Improving a nanobody against a DUF2267 domain protein

The target is a DUF2267 domain-containing protein from Sporichthya.

Target sequence: MDQDEFIEQVRIRARLSSRSEVERAIAAALETLGEAMANSAAVSLASKLPGEIGDHLRRTAADPEVPRIPIEQFFARVAEREGVPRHAAITHSTAVLKVAGEARRSAPTYVSAESGLSFANLFSGFFGAAARSA

Starting nanobody, numbered sequentially along the chain: QVQLQESGGGLVQAGGSLRLSCAASGRTSGINYMGWYRQAPGKERELVATISRSGITYYADSVRGRFTIARDNAKNTVYLQMNSLNPEDTAVYYCNARVIDEGRDTAQDYWGQGTQVTVSS

Folding the sequences together gives this model.
């Protein structure tokens, strides 16, 4: 999956109309994910995302001055970052994370083995816990 | 119910800097976000930068690292510091304020009249 396909898949699933809105939704979801994931897991995931999409994760995950957030705050933080109502943030970030999971499964498996963590386990546990706290 | 007044636009040489400001008045207590959009001739209006009430920022990739947005909540004013300007930054810059209504799951945008920024080579 290349970067343009990633953006188009998010646009369709999030039911957004403009590329600018989609790019903002992607940035908000992945920057917030970088605040919630362990730094090494976030960097590993970022390496599997197409083009510059992974840079959103790196911006928060690699910055030691960015405080970690509890997973229960995920959707509220996405809403604040994106500038949308909470319900829209849930829809948008769910779409982004699903497409990110699909892009990760297309990546070479040697990157997954070297990280020592399964993205499917982190994504599923994180997503389930974040959704339940809303 | 929200009025926005931009200032700070003008003509500048490539590599130069400008600082835009935008003051909000009227029913300002509900403003969740302030920010800047721009529109070049023949192009669609595009997002440049936003800042939330708590100070969380977003930048379009084309301006990241060159532009800095800041907000003075006491004055209901947002600033855009634009550095390393190039001719591609030439546009009308519009101030935006956004009010989120969680009960109705809606967002209401308010716009300024725009200020021209022209970057000459």
């Amino acid at each position: 999956m290349d970067q343009d396909e990633f953006i188009e898949q998010v646009r369709i699933r999030a039911r957004l109309s403009s590329r600018s809105e989609v790019e903002r939704a992607i940035a908000a979801a992945l920057e917030t994910l970088g605040e919630a994931m362990a730094n090494s897991a976030a960097v590993s995931l970022a390496s599997k995302l197409p083009g510059e999409i992974g840079d959103h994760l790196r911006r928060t995950a690699a910055d030691p001055e960015v405080p970690r957030i509890p997973i229960e705050q995920f959707f509220a933080r996405v809403a604040e970052r994106e500038g949308v109502p909470r319900h829209a943030a849930i829809t948008h970030s769910t779409a982004v994370l699903k497409v990110a999971g699909e892009a990760r499964r297309s990546a070479p498996t040697y990157v997954s083995a070297e990280s020592g963590l399964s993205f499917a386990n982190l994504f599923s546990g994180f997503f389930g816990a974040a959704a339940r706290s809303a | 119910q929200v009025q926005l007044q931009e200032s700070g636009g003008g003509l500048v040489q490539a590599g130069g800097s400008l600082r835009l400001s935008c003051a909000a008045s009227g029913r300002t207590s509900g403003i969740n976000y302030m920010g800047w959009y721009r529109q070049a001739p023949g192009k669609e209006r595009e997002l440049v930068a936003t800042i939330s009430r708590s100070g969380i920022t977003y930048y379009a990739d084309s301006v990241r690292g060159r532009f800095t947005i800041a907000r003075d909540n006491a004055k209901n004013t947002v600033y855009l510091q634009m550095n390393s300007l190039n001719p591609e930054d030439t546009a009308v810059y519009y101030c935006n304020a956004r009010v989120i209504d969680e009960g109705r799951d809606t967002a209401q945008d308010y716009w300024g009249q725009g200020t021209q920024v022209t970057v000459s080579s």

Binding was never measured, and every structure and outcome here comes from a computer prediction.

1. The first variant mutates binder Thr50 to Asp in CDR2 and Asp105 to Phe in CDR3. Thr50 hydrogen bonds to target Arg24, while Asp105 packs against target His87 and hydrogen bonds to it. Incorporating both mutations is predicted to reduce affinity sharply. No reliable pose emerges, so the causes are uncertain, though Phe cannot supply Asp's hydrogen bond. The starting nanobody remains the working design.

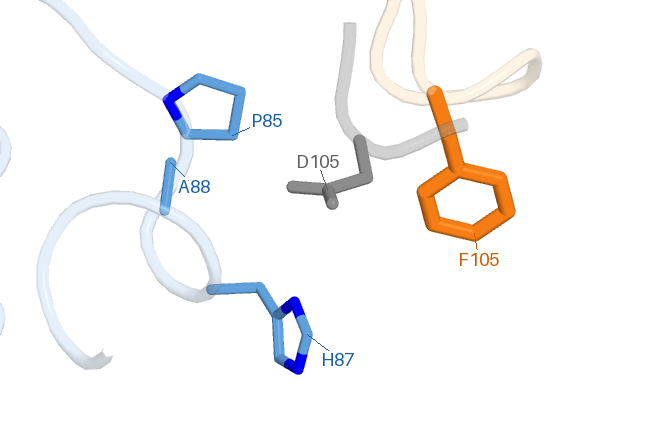
Asp105 to Phe, overlaid on the earlier pose near target Pro85 and His87, with the old side chain gray, the new one orange and target residues blue. Here and below, any dashes link polar atoms that lie close in one sampled model; some don't hold up in repeat predictions, and the text doesn't count them.

2. Next come Tyr33 to Val in CDR1 and Glu102 to Trp in CDR3. Tyr33 hydrogen bonds to the backbone of target Ala79 and Glu80 and rests against Glu80 and Gly83. Glu102 lies on target Pro85 and hydrogen bonds to the Arg86 backbone. Given these mutations, the variant is expected to fall far short of the working design. Its placement is uncertain, and losing polar groups that engage the target backbone may be responsible.

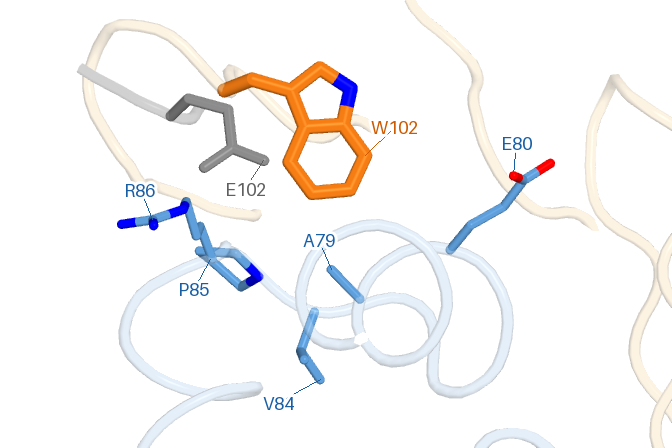
Glu102 to Trp, beside target Val84, Pro85 and Arg86.

3. Two CDR3 positions change, Ile100 to Val and Thr106 to Glu. Ile100 packs against target Val84 and Pro85, and Thr106 only grazes Pro85. All told, this variant is predicted to bind more weakly. Both new residues keep the old contacts, and binder Arg98 even adds packing on target Gly83, so the contacts do not explain the decline.

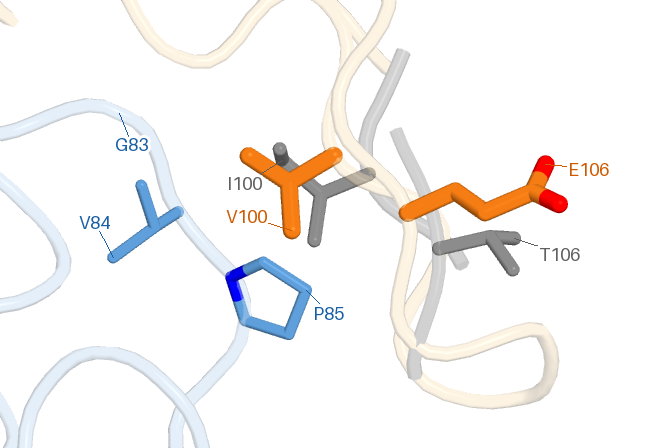
Ile100 to Val and Thr106 to Glu, near target Gly83, Val84 and Pro85.

4. This variant combines Arg98 to Leu with Glu102 to Ile, both in CDR3. Arg98 hydrogen bonds to the backbone of target Gly83, although it sits near the similarly charged Arg24. Glu102 holds the target's Pro85 and Arg86. Modelling the pair suggests much poorer binding. No dependable pose results. Neither new side chain can hydrogen bond, which may outweigh any relief of charge repulsion.

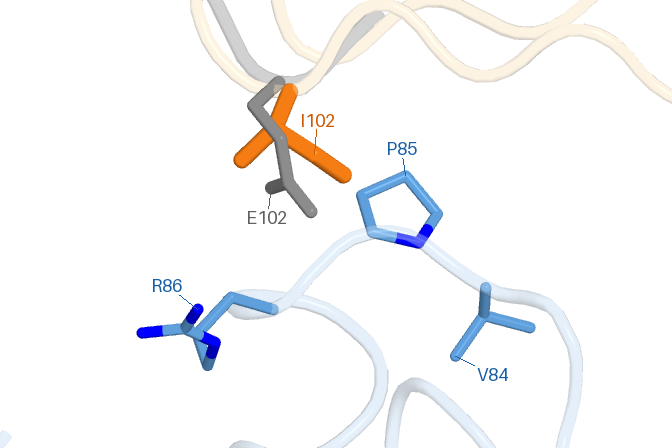
Glu102 to Ile, overlaid on the earlier pose near target Pro85 and Arg86.

5. The mutations here are Tyr58 to His in CDR2 and Glu102 to His. Tyr58 rests against Arg24 and Ala27 on a target helix, and Glu102 meets target Pro85 and Arg86. The short version: likely much worse binding. His102 preserves both contacts, whereas His58 only brushes target Ala27 and Glu31. The smaller ring may cover the helix poorly, and small packing gains elsewhere apparently cannot compensate. Losing Glu102's charge could also matter.

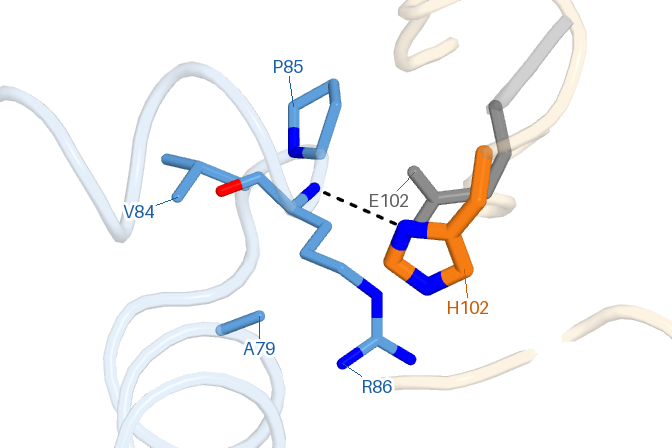
Glu102 to His, beside target Val84, Pro85 and Arg86.

6. Within CDR2, Thr50 to Asn accompanies Ser52 to Pro. Thr50 hydrogen bonds to target Arg24, and Ser52 both touches and hydrogen bonds to target Glu80. Incorporating the two is predicted to reduce affinity. Asn50 hardly reaches target Arg24 and Arg81, while Pro52 still touches Glu80 but has no hydrogen to donate. Binder Ile56 also loses its packing on Glu80, and Asp105 its bond to target His87. The lost hydrogen bonds are a plausible cause.

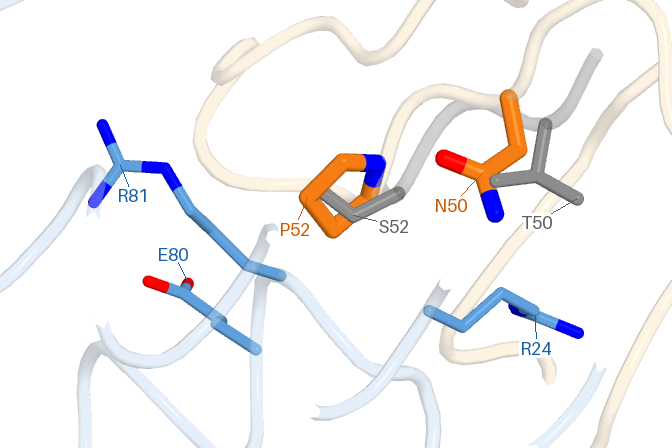
Ser52 to Pro and Thr50 to Asn, with target Arg24, Glu80 and Arg81.

7. Now Ser52 to Asn is paired with Arg98 to Lys. The old residues hydrogen bond to target Glu80 and the Gly83 backbone, respectively. Given these mutations, the variant is expected to bind far less well than the working design. It finds no convincing pose. Both replacements can donate hydrogen bonds, so side-chain length and shape may matter at one or both sites.

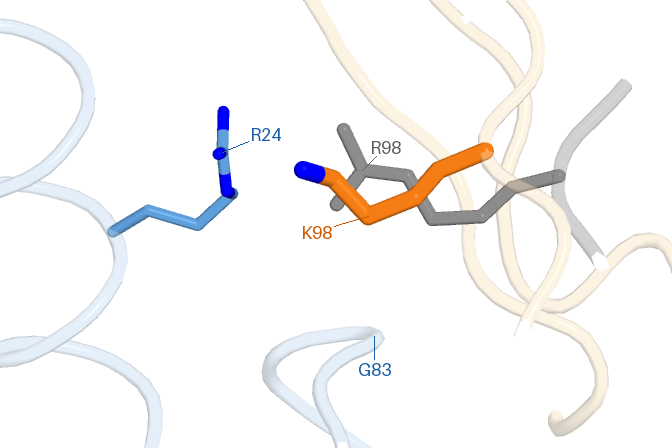
Arg98 to Lys, near target Arg24 and Gly83.

8. This variant carries Tyr58 to Asp and Asp105 to Val. Tyr58 covers target Arg24 and Ala27, and Asp105 engages target His87. All told, it is predicted to bind much more weakly. The pose is too uncertain to interpret. Asp might seem a natural partner for Arg24, but it probably cannot replace the packing of an aromatic ring, and Val offers His87 no hydrogen bond.

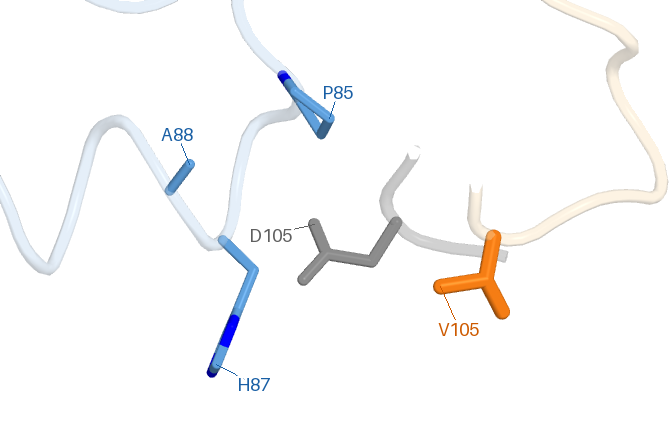
Asp105 to Val, overlaid on the earlier pose near target Pro85 and His87.

9. Tyr33 to Gln now joins Ile100 to Val. Tyr33 bonds to the target backbone at Ala79 and Glu80, and Ile100 sits against target Val84 and Pro85. Modelling this combination suggests better binding, and it becomes the working design. Gln33 hydrogen bonds to the backbone of target Arg81, Val100 extends its packing to Gly83, and the backbone of binder Ser54 gains a bond to target Glu80. However, binder Arg98 exchanges its Gly83 bond for packing, and Asp105 leaves target His87. Slimmer side chains may let the loops settle differently. Since Val100 also appeared in the weaker variant 3, Gln33 is a plausible contributor, but neither is tested alone.

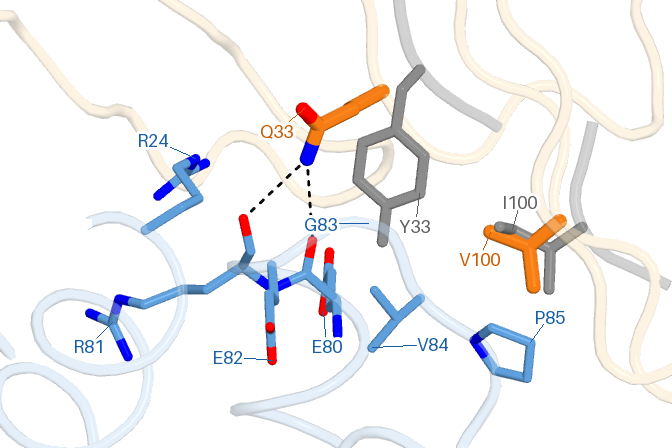
Tyr33 to Gln and Ile100 to Val, along target Glu80 through Pro85.

10. On this new background come Tyr58 to Thr and, in CDR3, Asp101 to Gly. Tyr58 packs against target Arg24 and Ala27, while Asp101 scarcely meets Pro85. The short version: likely far worse binding. No trustworthy pose appears. Shrinking position 58 again accompanies a large decline, although Gly101 might also loosen CDR3.

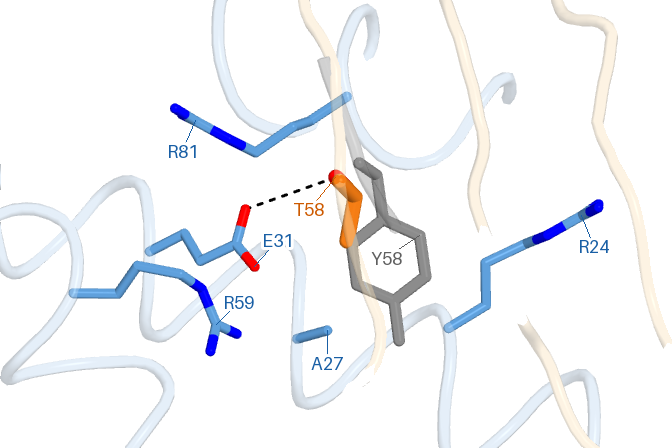
Tyr58 to Thr, near target Arg24, Ala27 and Glu31.

11. The next mutations are Ser54 to His and Ile56 to Asn, both in CDR2. Ser54 hydrogen bonds to target Glu80 through its side chain and backbone, and Ile56 lies across target Arg77, Glu80 and Arg81. Incorporating them is predicted to lower affinity. His54 keeps both bonds and adds packing. Asn56 gains a bond to Glu80, but packs only against Arg81. Binder Gln33 and Arg98 gain bonds too, while Val100 loses target Gly83. Surface coverage at position 56 may therefore be worth more than extra hydrogen bonds.

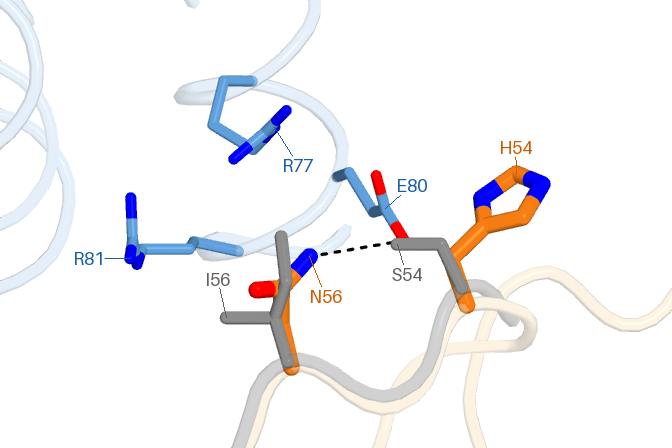
Ile56 to Asn and Ser54 to His, with target Arg77, Glu80 and Arg81.

12. Here Thr57 to Ile in CDR2 accompanies Glu102 to Ile. Thr57 makes only glancing contact with target Glu31, whereas Glu102 engages Pro85 and the Arg86 backbone. Given this pair, the variant is expected to trail the working design by a wide margin. Neither Ile keeps a stable target contact. Binder Arg98 and Asp105 recover their hydrogen bonds, but these apparently cannot make up for losing Glu102's hold on the target loop.

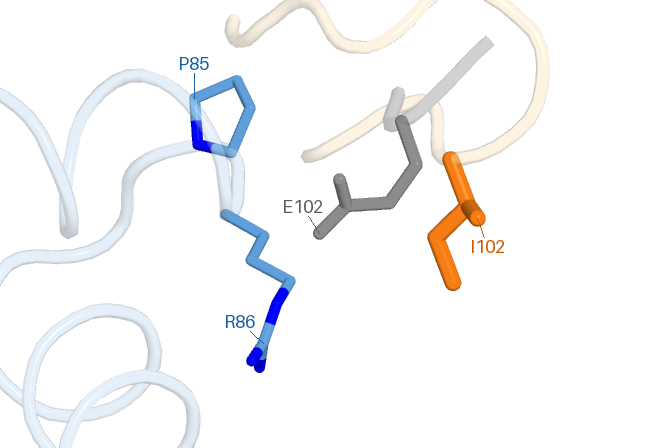
Glu102 to Ile, near target Pro85 and Arg86.

13. This variant introduces Asn32 to Arg in CDR1 and Val100 to Tyr. Asn32 skims target Ala79, Glu80 and Gly83, and Val100 nestles against Gly83, Val84 and Pro85. All told, its predicted binding is much weaker. Arg32 finds no lasting partner, and Tyr100 packs only against Pro85. Binder Glu102 loses both contacts, and Ser54 its backbone bond. The large ring may push CDR3 away from the target loop.

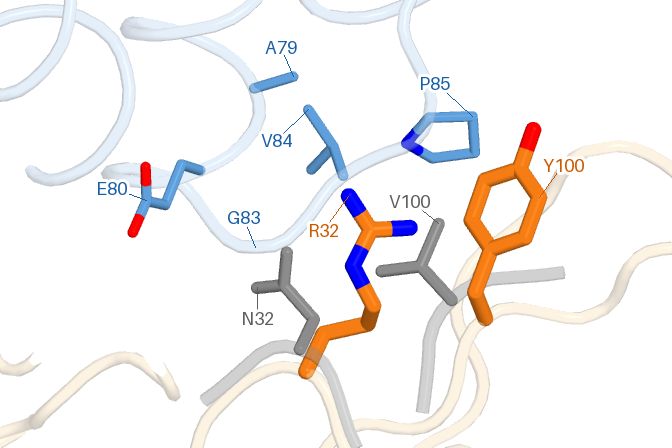
Val100 to Tyr and Asn32 to Arg, near target Glu80, Gly83, Val84 and Pro85.

14. Ser52 to Arg is combined with Glu102 to Leu. Ser52 hydrogen bonds to target Glu80, and Glu102 to the Arg86 backbone. Modelling these mutations suggests far poorer binding. The nanobody cannot be placed with confidence. Arg could in principle pair with Glu80, but it may be too large here, with target Arg77 and Arg81 nearby. Leu, meanwhile, cannot make Glu102's bond.

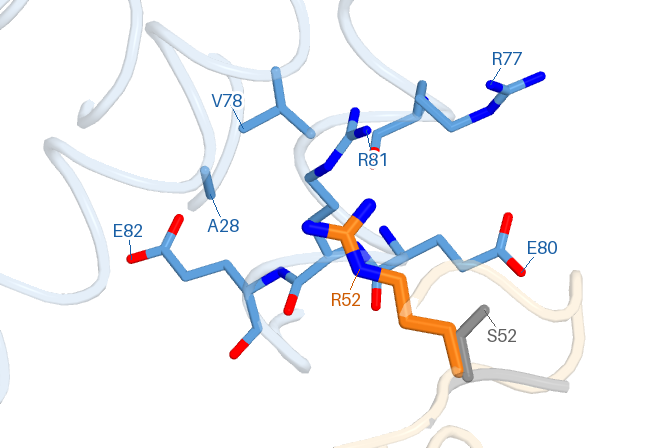
Ser52 to Arg, overlaid on the earlier pose near target Arg77, Glu80 and Arg81.

15. The mutations are Ile56 to Tyr and, in CDR3, Ala107 to Ile. Ile56 rests on target Arg77, Glu80 and Arg81, and Ala107 hardly reaches Gly83. The short version: likely better binding, so this becomes the working design. Tyr56 keeps all three packing partners and adds a hydrogen bond to Arg77, while Ile107 packs against target Val84 and Pro85. Binder Arg98 and Asp105 regain their bonds to target Gly83 and His87, though binder Arg64 stops packing on target Arg59. Both larger side chains probably cover more surface, and their contributions cannot be separated.

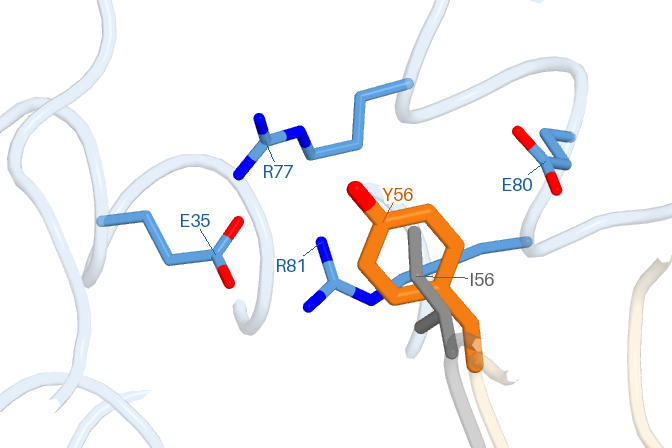
Ile56 to Tyr, with target Arg77, Glu80 and Arg81.

16. Asn32 to Thr is paired with Arg98 to Trp. Asn32 lightly touches target Glu80 and Gly83, while Arg98 packs against Gly83 and bonds to its backbone. Incorporating these mutations is predicted to reduce affinity greatly. No reliable pose remains. As with Leu and Lys, Trp may fail to reproduce Arg's reach and bonding geometry.

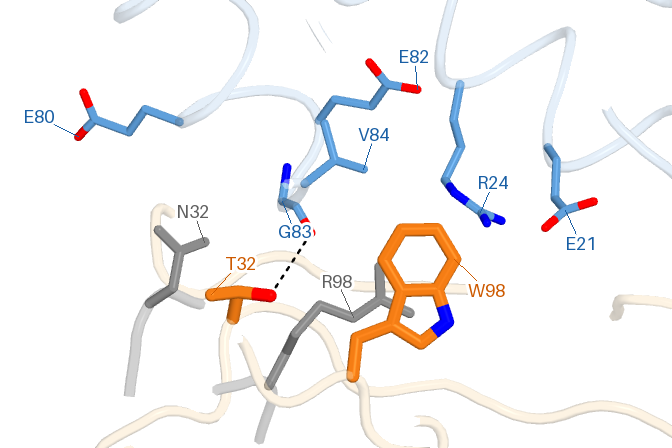
Arg98 to Trp and Asn32 to Thr, near target Arg24, Glu80 and Gly83.

The best design overall is variant 15, carrying Tyr33 to Gln, Ile56 to Tyr, Ile100 to Val and Ala107 to Ile. It is predicted to bind far better than the starting nanobody, with a confidently modelled interface.

Final sequence: QVQLQESGGGLVQAGGSLRLSCAASGRTSGINQMGWYRQAPGKERELVATISRSGYTYYADSVRGRFTIARDNAKNTVYLQMNSLNPEDTAVYYCNARVVDEGRDTIQDYWGQGTQVTVSS

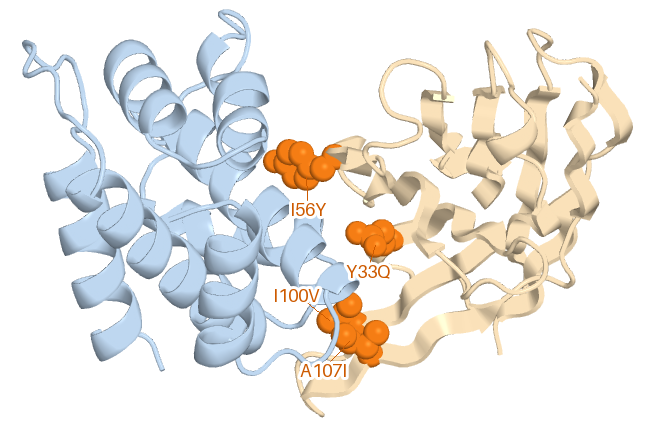
The final complex, with the target pale blue, the binder pale orange and the mutated side chains as orange spheres.

What does this target want? Because mutations always came in pairs, each preference is an inference. On the target helices, the predictions favor Tyr at binder positions 56 and 58, the first covering target Arg77, Glu80 and Arg81 and the second Arg24 and Ala27. They also favor small hydrogen bond donors, Ser52 and Ser54, facing target Glu80, and a flexible polar Gln33, which in the final design bonds to target Arg24 and the Arg81 backbone.

Along the target loop, the predictions favor branched hydrophobic side chains, binder Val100 and Ile107, against Val84 and Pro85. Polar partners flank them: binder Arg98 for the target's Gly83 backbone, Glu102 for the Arg86 backbone and, less consistently, Asp105 for His87. They disfavor smaller residues at binder positions 56 and 58, a large ring at 100, and replacing Ser52, Arg98 or Glu102, even with similar chemistry.